# Mutating a helical minibinder against a MarR-type domain

The target is a MarR-type helix-turn-helix domain from Actinomycetota, a fold common in bacterial transcription regulators.

Target sequence: MTGYHTLAETENAVRAKLGGIPLLWERMEAVANLHRAATAVRLHFENSVLRTAGLTWTAFVVLWVVWIFGEKETRHVAAESGITKGTLTGVMKTLEAHGLVTRRKHPVDGRLVLLALTPEGERLMRELFPEFNQEEAFVTERLSSEKCTELAASLREIVRQLEEKGEERRTRGS

Starting binder, 67 residues: NEKEEKIEMLENQMRNLQIDIEGLIYALKHAEEFGLDDEDIREIYRDMGELEAQYEMAHSQLEEVLQ

The two are predicted to dock like this:
């Protein structure tokens, strides 16, 4: 587990500090643990299979998107990767320096950039992804197949809520 | 050992954060080349601030482990 404190220690501290406030505890725990789990998973991959490959989490996600979907405009790669265009631009610098991706100007609109894997990037992903998937199995080992499926569905619903209603909510329901 | 592994994990985390920060600096330097507009540039500064905070947290944790 990441951080100075175990999950149990953190939850105990939260309850001690906030126990007298009428809060929606189940909702708070779900959101807090989603964030904590995502951080722990990313750090695990960065300190295991991705460290050996010399990749950050974000660099791997970008490679995966281009590997799966093929050559794409950088704005679409950023959207599919769940990162900002600025972050993608920085990741492209690293991936190009390692010879894993290549870019070219869009043939119709020269302000747009297309990103593709090089043959070495393709080869790296074919070798790396089975190892990555083994670590996905390790990370989720305490969950049954049914619980993994339920978890994935629940996370999709959270994402869908924010994609559909998030902006409206941030403007205070206007 | 546990202490040694913790040190290696924190050092790797700091290295990866530094790479990401340097990537954002690169994006600012090449913003026009990549078609980044003013909103994208504001997002870069926000993201840099967040990564810098994460770096400082990892650094503090490393200092404690080395104590």
């Amino acid at each position: 587990m990441t951080g100075y404190h175990t999950l149990a220690e953190t939850e105990n501290a939260v309850r001690a500090k906030l126990g007298g406030i009428p809060l929606l505890w189940e909702r708070m725990e779900a959101v807090a643990n989603l964030h904590r789990a995502a951080t722990a998973v990313r750090l695990h991959f960065e300190n295991s299979v991705l460290r050996t490959a010399g990749l950050t989490w974000t660099a791997f996600v970008v490679l995966w998107v281009v590997w799966i979907f093929g050559e794409k405009e950088t704005r679409h790669v950023a959207a599919e990767s769940g990162i900002t265009k600025g972050t993608l631009t920085g990741v492209m610098k690293t991936l190009e320096a390692h010879g894993l991706v290549t870019r070219r100007k869009h043939p119709v609109d020269g302000r747009l950039v297309l990103l593709a894997l090089t043959p070495e990037g393709e080869r790296l992903m074919r070798e790396l992804f089975p190892e990555f998937n083994q670590e996905e199995a390790f990370v989720t080992e305490r969950l049954s197949s049914e619980k993994c499926t339920e978890l994935a569905a629940s996370l999709r619903e959270i994402v869908r809520q924010l994609e559909e209603k998030g902006e409206e909510r941030r403007t205070r329901g206007s | 050992n546990e202490k040694e592994e913790k040190i290696e994990m924190l050092e790797n985390q700091m290295r990866n954060l530094q790479i990401d920060i340097e990537g954002l600096i690169y994006a600012l330097k090449h913003a026009e080349e990549f078609g980044l507009d003013d909103e994208d540039i504001r997002e870069i500064y926000r993201d840099m601030g967040e990564l810098e905070a994460q770096y400082e947290m990892a650094h503090s944790q490393l200092e404690e482990v080395l104590q």

The site is mostly helical. One part includes target residues R42, L43, E46, N47 and R51. Another runs from T84 to K93 and is flanked by R103 on a strand. The binder lays two helices across both.

All structures and binding outcomes here come from computational prediction, and none has been measured in an assay. Each mutant is built on the current lead, initially the starting binder, and compared with it. Mutations always refer to binder residues.

## 1. D40H/Q61P

D40H/Q61P is predicted to reduce binding. In the binder's second helix, D40 forms a salt bridge with the target's K85, whereas histidine merely rests against that lysine. P61 sits closer to the target's Y4 than glutamine does, but proline tends to disrupt helices. Binder Y26 also loses contact with target T89, and binder F34 with target M92. Either mutation could be responsible.

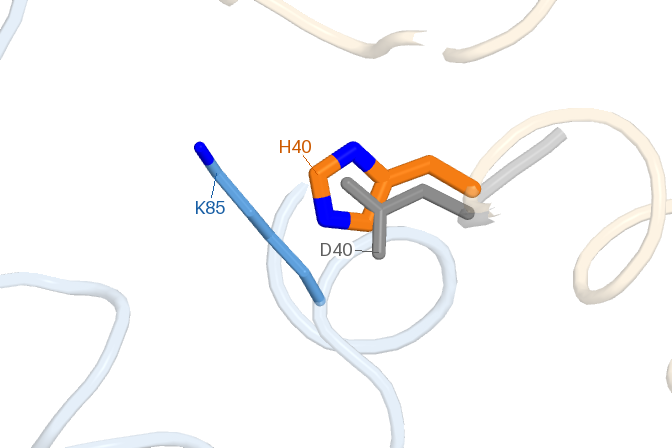
D40H beside the target's K85, with the old side chain in gray, the new one in orange and target residues in blue. Only one of the repeated predictions is pictured each time, with dashes for its possible hydrogen bonds; a bond that most other predictions lack is treated as absent in the text.

## 2. N12K/Q61I

N12K/Q61I looks like a worse binder in the prediction. N12, in the first helix, hydrogen-bonds to the target's N47 and E46 backbone and lies against R51. Lysine keeps only the N47 bond and puts a positive charge near R51, a plausible source of repulsion. Binder M9 and N16 lose contacts too, while I61 gives up a faint touch on target Y4.

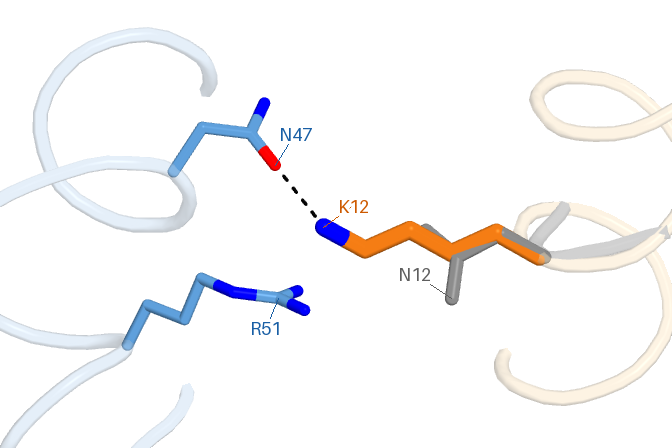
N12K with target N47 and R51, the old binder overlaid on the new pose.

## 3. I44R/E64N

I44R/E64N renders the binder far less potent in the model, with no reliable placement on the target. In the lead, I44 lies against target G86 and E64 hydrogen-bonds to target Y4. A long, positive arginine may fit poorly beside G86 and K85, though its effect cannot be separated from that of E64N.

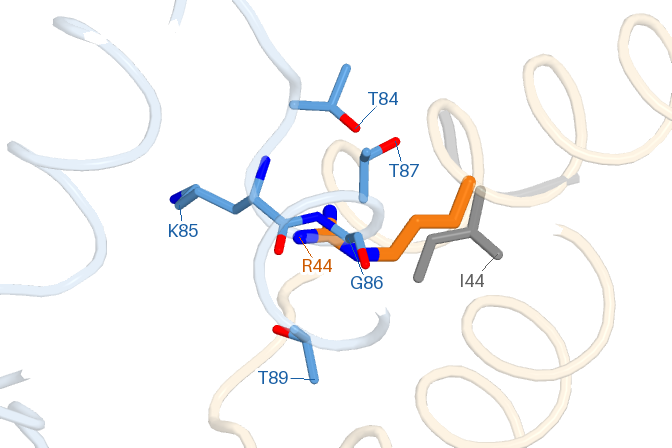
I44R overlaid on the earlier pose, with target T84, K85, G86, T87 and T89.

## 4. L24I/D40T

The predicted effect of L24I/D40T is strongly unfavorable, and the binding mode becomes uncertain. L24 grazes target G86 and T87, where isoleucine would branch closer to the backbone. Neutral threonine cannot keep D40's salt bridge to K85. Both mutants that remove this charge fare poorly, but each carries another mutation.

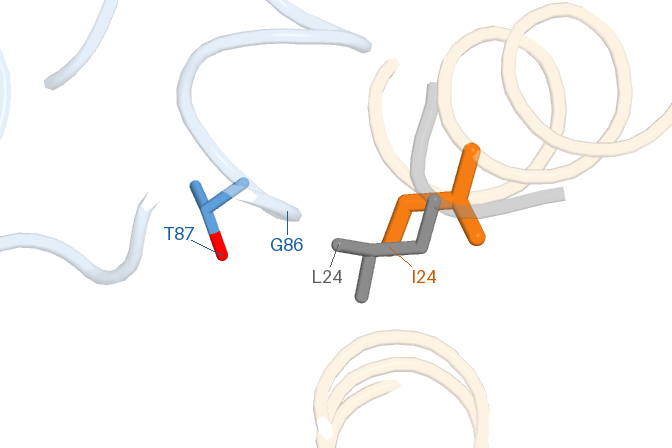
L24I next to target G86 and T87.

## 5. G23T/S60Y

The modelled complex with G23T/S60Y is likely much looser, and no dependable pose emerges. Binder G23 just reaches target G90, while S60 has no stable partner. Facing glycines let helices approach closely, so threonine may act as a wedge, although the bulky tyrosine could also contribute.

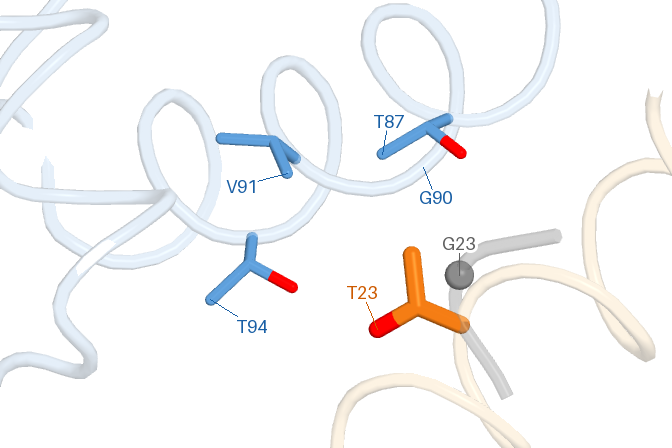
G23T with target T87, G90, V91 and T94.

## 6. I19M/A27W

I19M/A27W is expected to cut binding sharply, leaving the binder's position unresolved. I19 only brushes target T94, but A27 nestles against G86 and T89. Tryptophan probably cannot fit where a methyl group sits, though it is not tested alone.

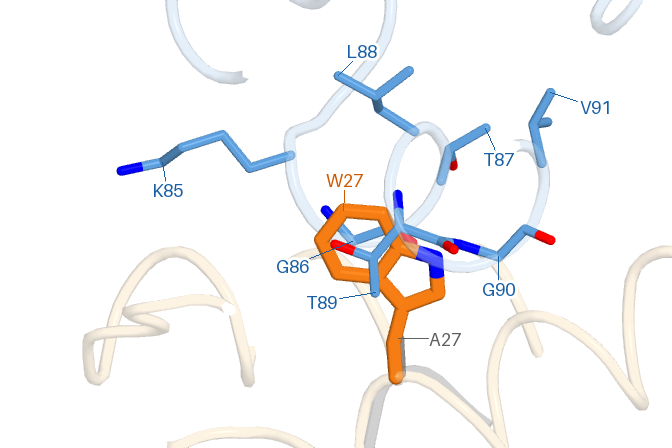
A27W overlaid on the earlier pose, with target residues K85 through V91.

## 7. E8D/D20L

E8D/D20L looks like a better binder in the prediction. E8 hardly reaches the target's R51, whereas the shorter aspartate forms a salt bridge with it. D20 skims target T56, and leucine instead lightly touches T58 and V91, where a nonpolar side chain should be easier to bury. Binder L24 settles against G86, although binder R15 also comes near the like-charged R51. The mutations share the credit, and this mutant becomes the current lead.

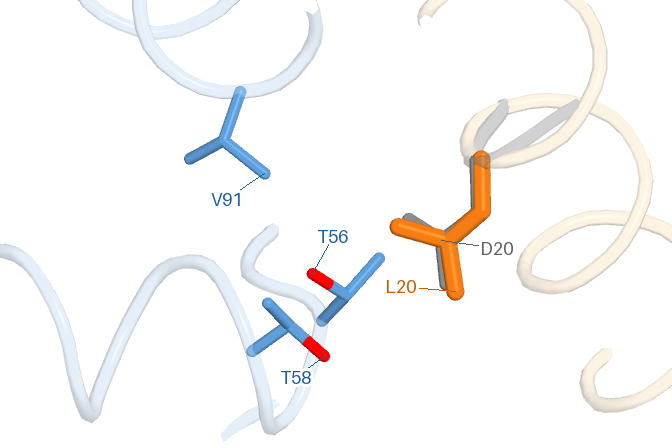
D20L with target T56, T58 and V91.

## 8. L20R

L20R makes the binder less potent, by prediction. Arginine trades leucine's light contacts with target T58 and V91 for a place near the target's R42. Repulsion and lost nonpolar contact are both reasonable explanations. L20 stays.

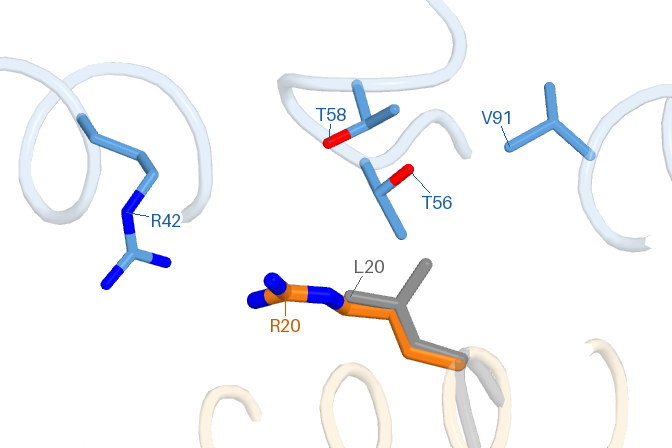
L20R with target R42, T56, T58 and V91.

## 9. E43D/Q54E

The computed effect of E43D/Q54E is favorable. Position 43 rests on target T84 before and after. Q54 has no lasting contact, but glutamate forms a salt bridge with target R42, and binder D47 gains a hydrogen bond to T87. The new charge pair is the clearest explanation, though it is not isolated. Both mutations join the current lead.

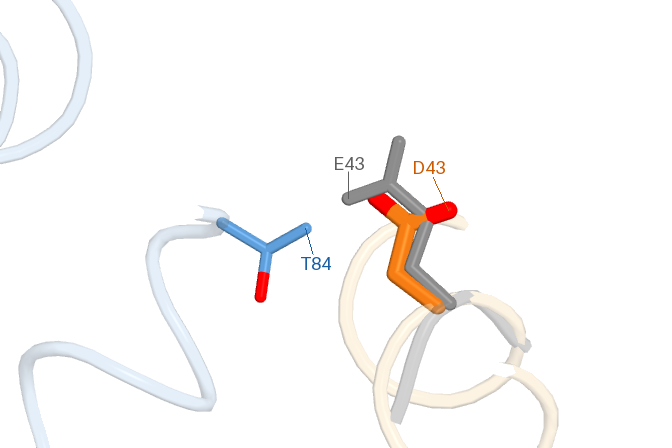
E43D beside target T84.

## 10. L20I/A27M

With L20I/A27M, the predicted complex is likely far looser and has no trustworthy pose. Isoleucine reshapes the side chain that skims target T56, T58 and V91, and methionine adds bulk against G86 and T89. Together with A27W, this suggests little room at position 27, but L20I may matter too.

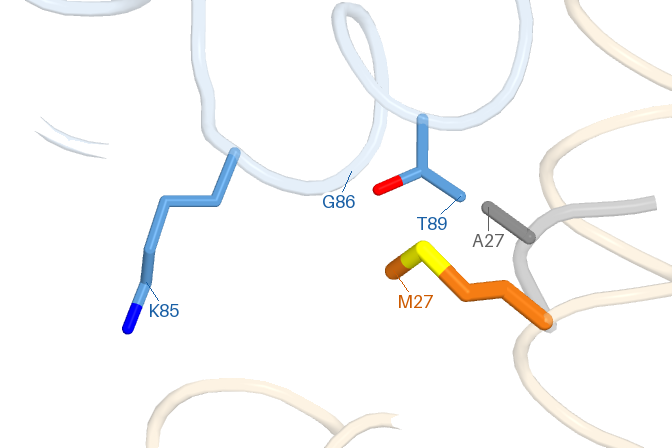
A27M with target K85, G86 and T89.

## 11. F34L/E64D

The model expects F34L/E64D to reduce binding. F34, at the end of the first helix, lies against target T89 and R103, and leucine keeps only T89. D64 still hydrogen-bonds to target Y4 but no longer packs against it. Binder S60 gains a bond to Y4, while A27 loses contact with target G86 and L36 with K85. Shorter side chains may leave both ends of the interface less well supported.

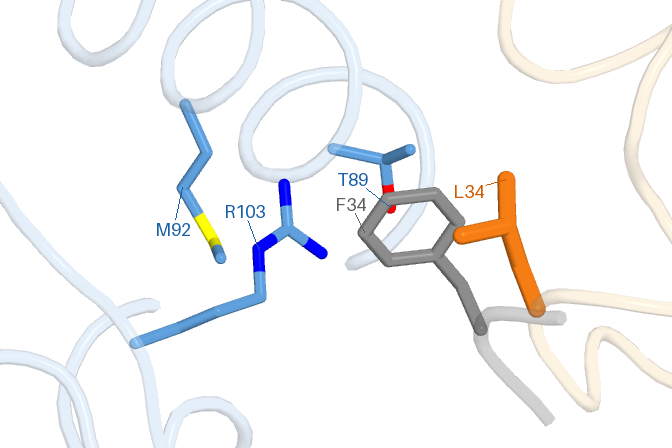
F34L with target T89, M92 and R103.

## 12. F34E

F34E looks like a better binder in the model. Glutamate preserves the contact with target T89 and replaces phenylalanine's packing on R103 with a salt bridge. This lone mutation shows that the ring is dispensable and suggests that engaging R103 is what counts, which leucine fails to do. The mutant becomes the current lead.

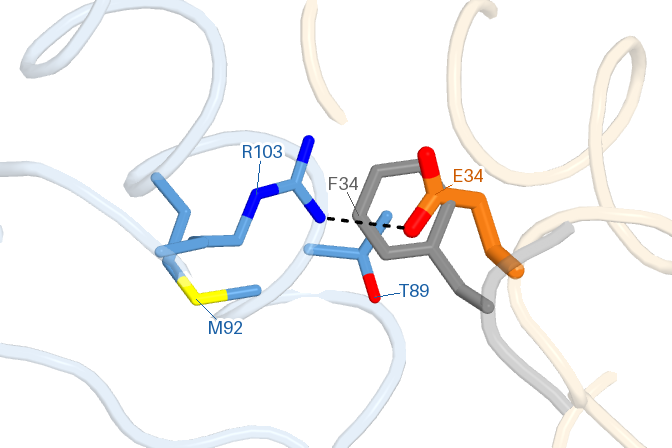
F34E with target T89, M92 and R103.

## 13. K6R

K6R leaves the binder neither more nor less potent in the prediction. K6 has no persistent target contact, and arginine keeps its charge while only grazing the target's M1 and T2. The lead is unchanged.

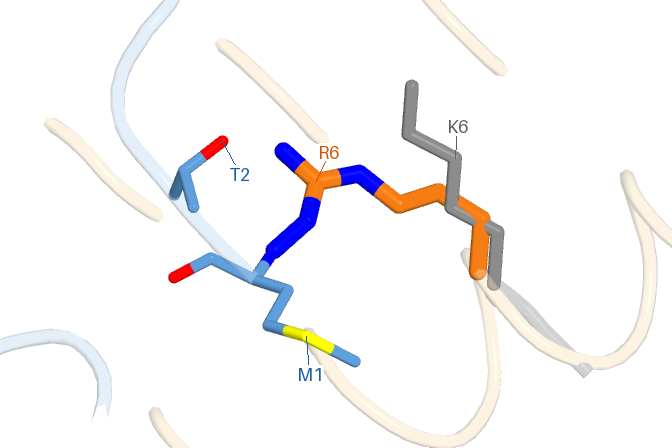
K6R near target M1 and T2.

## 14. M9A/I41V

M9A/I41V has essentially no predicted effect. Alanine gives up most of M9's packing on target N47, so that contact appears to contribute little. Neither isoleucine nor valine at position 41 engages the target steadily. Neither mutation is kept.

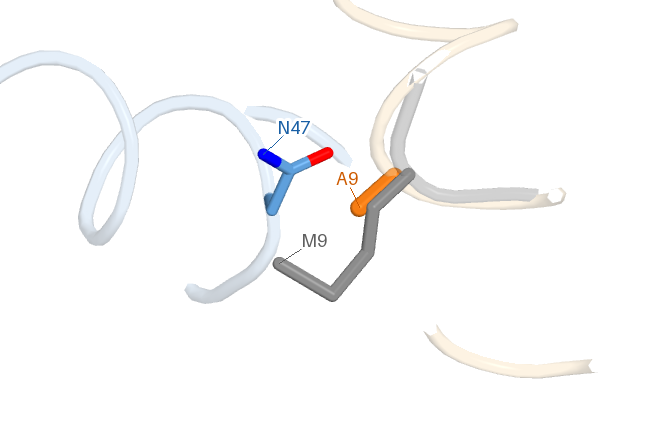
M9A beside target N47.

## 15. L20A/L24N

The complex bearing L20A/L24N is predicted to be much looser. Alanine loses L20's light contacts with target T56, T58 and V91. L24 lies firmly against G86 and T87, which polar asparagine scarcely reaches, and binder N16 stops packing on target E46. The leucines probably form a nonpolar center for the interface, though their separate contributions are unknown.

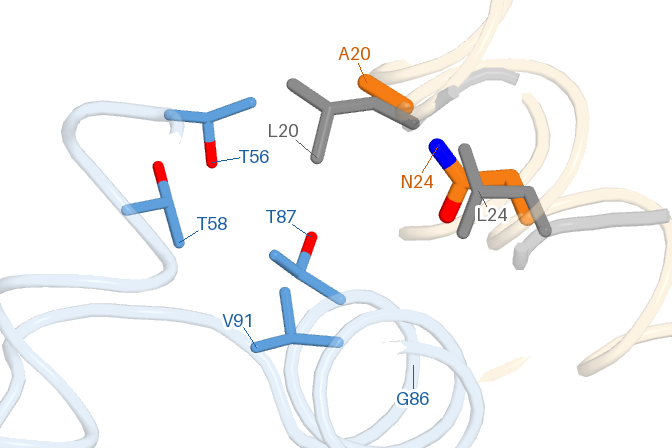
L20A/L24N with target T56, T58, G86, T87 and V91.

## 16. E39Q

E39Q does essentially nothing to predicted binding and is not retained. Neither side chain holds a target contact, so this charge seems dispensable, even though it neighbors the salt-bridging D40.

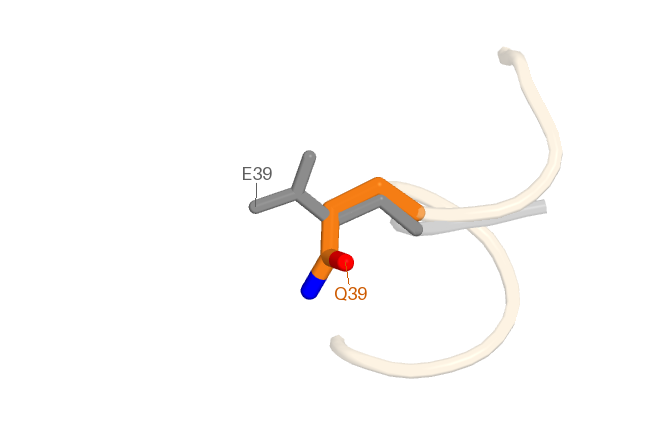
E39Q, with no target residue close enough to draw.

## 17. K6R/H30N

K6R/H30N looks neither better nor worse than the current lead in the model. Neither position makes a stable target contact before or after, which fits the neutral result for K6R alone. The lead stands.

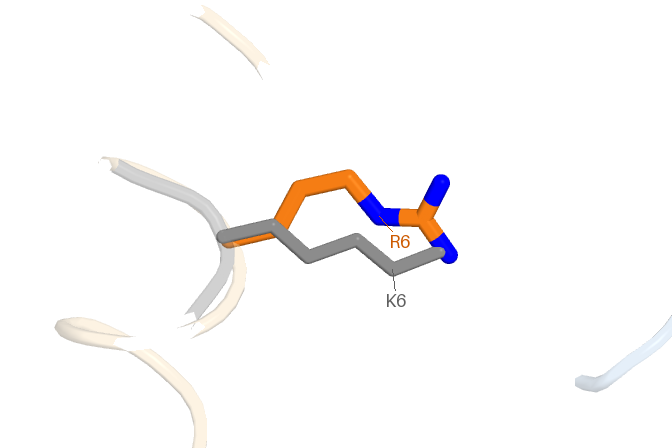
K6R, with no target residue near enough to show.

## What the target wants from a binder

The best design is mutant 12, which combines E8D, D20L, F34E, E43D and Q54E. It is predicted to bind far better than the starting binder, with a confidently modelled interface.

Final sequence: NEKEEKIDMLENQMRNLQILIEGLIYALKHAEEEGLDDEDIRDIYRDMGELEAEYEMAHSQLEEVLQ

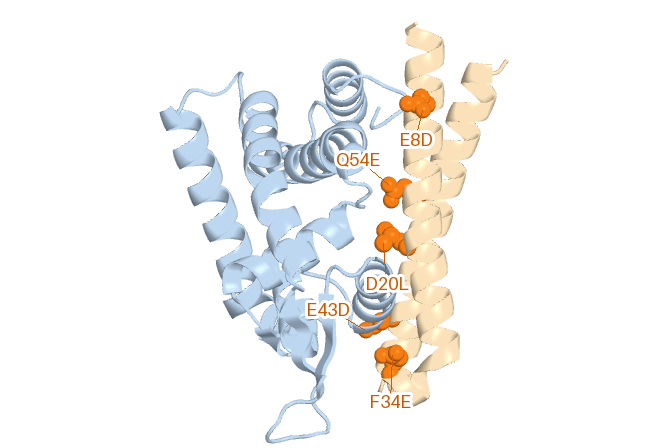
The final complex, with the target in pale blue, the binder in pale orange and side chains that differ from the start as orange spheres.

The predictions favor acidic side chains facing the target's basic ones: binder D8 with R51, E34 with R103, D40 with K85 and E54 with R42. Only the benefit of E34 is isolated by a single mutation.

In the center, they favor leucines at binder positions 20 and 24, near target V91, G86 and T87. Small G23 and A27 appear to allow a close approach to the target's G86–G90 stretch, with I44, Y26 and L36 packing alongside. Polar side chains complete the interface: binder N12 and N16 hydrogen-bond around target E46 and N47, and D47 bonds to T84 and T87.

The predictions argue against positive charge at binder position 20 and, on evidence from paired mutations, at 12 and 44. The same caveat applies to avoiding bulk at 23 or 27, replacing both leucines and neutralizing D40. The substitutions tried at 6, 9, 30, 39 and 41 make little predicted difference.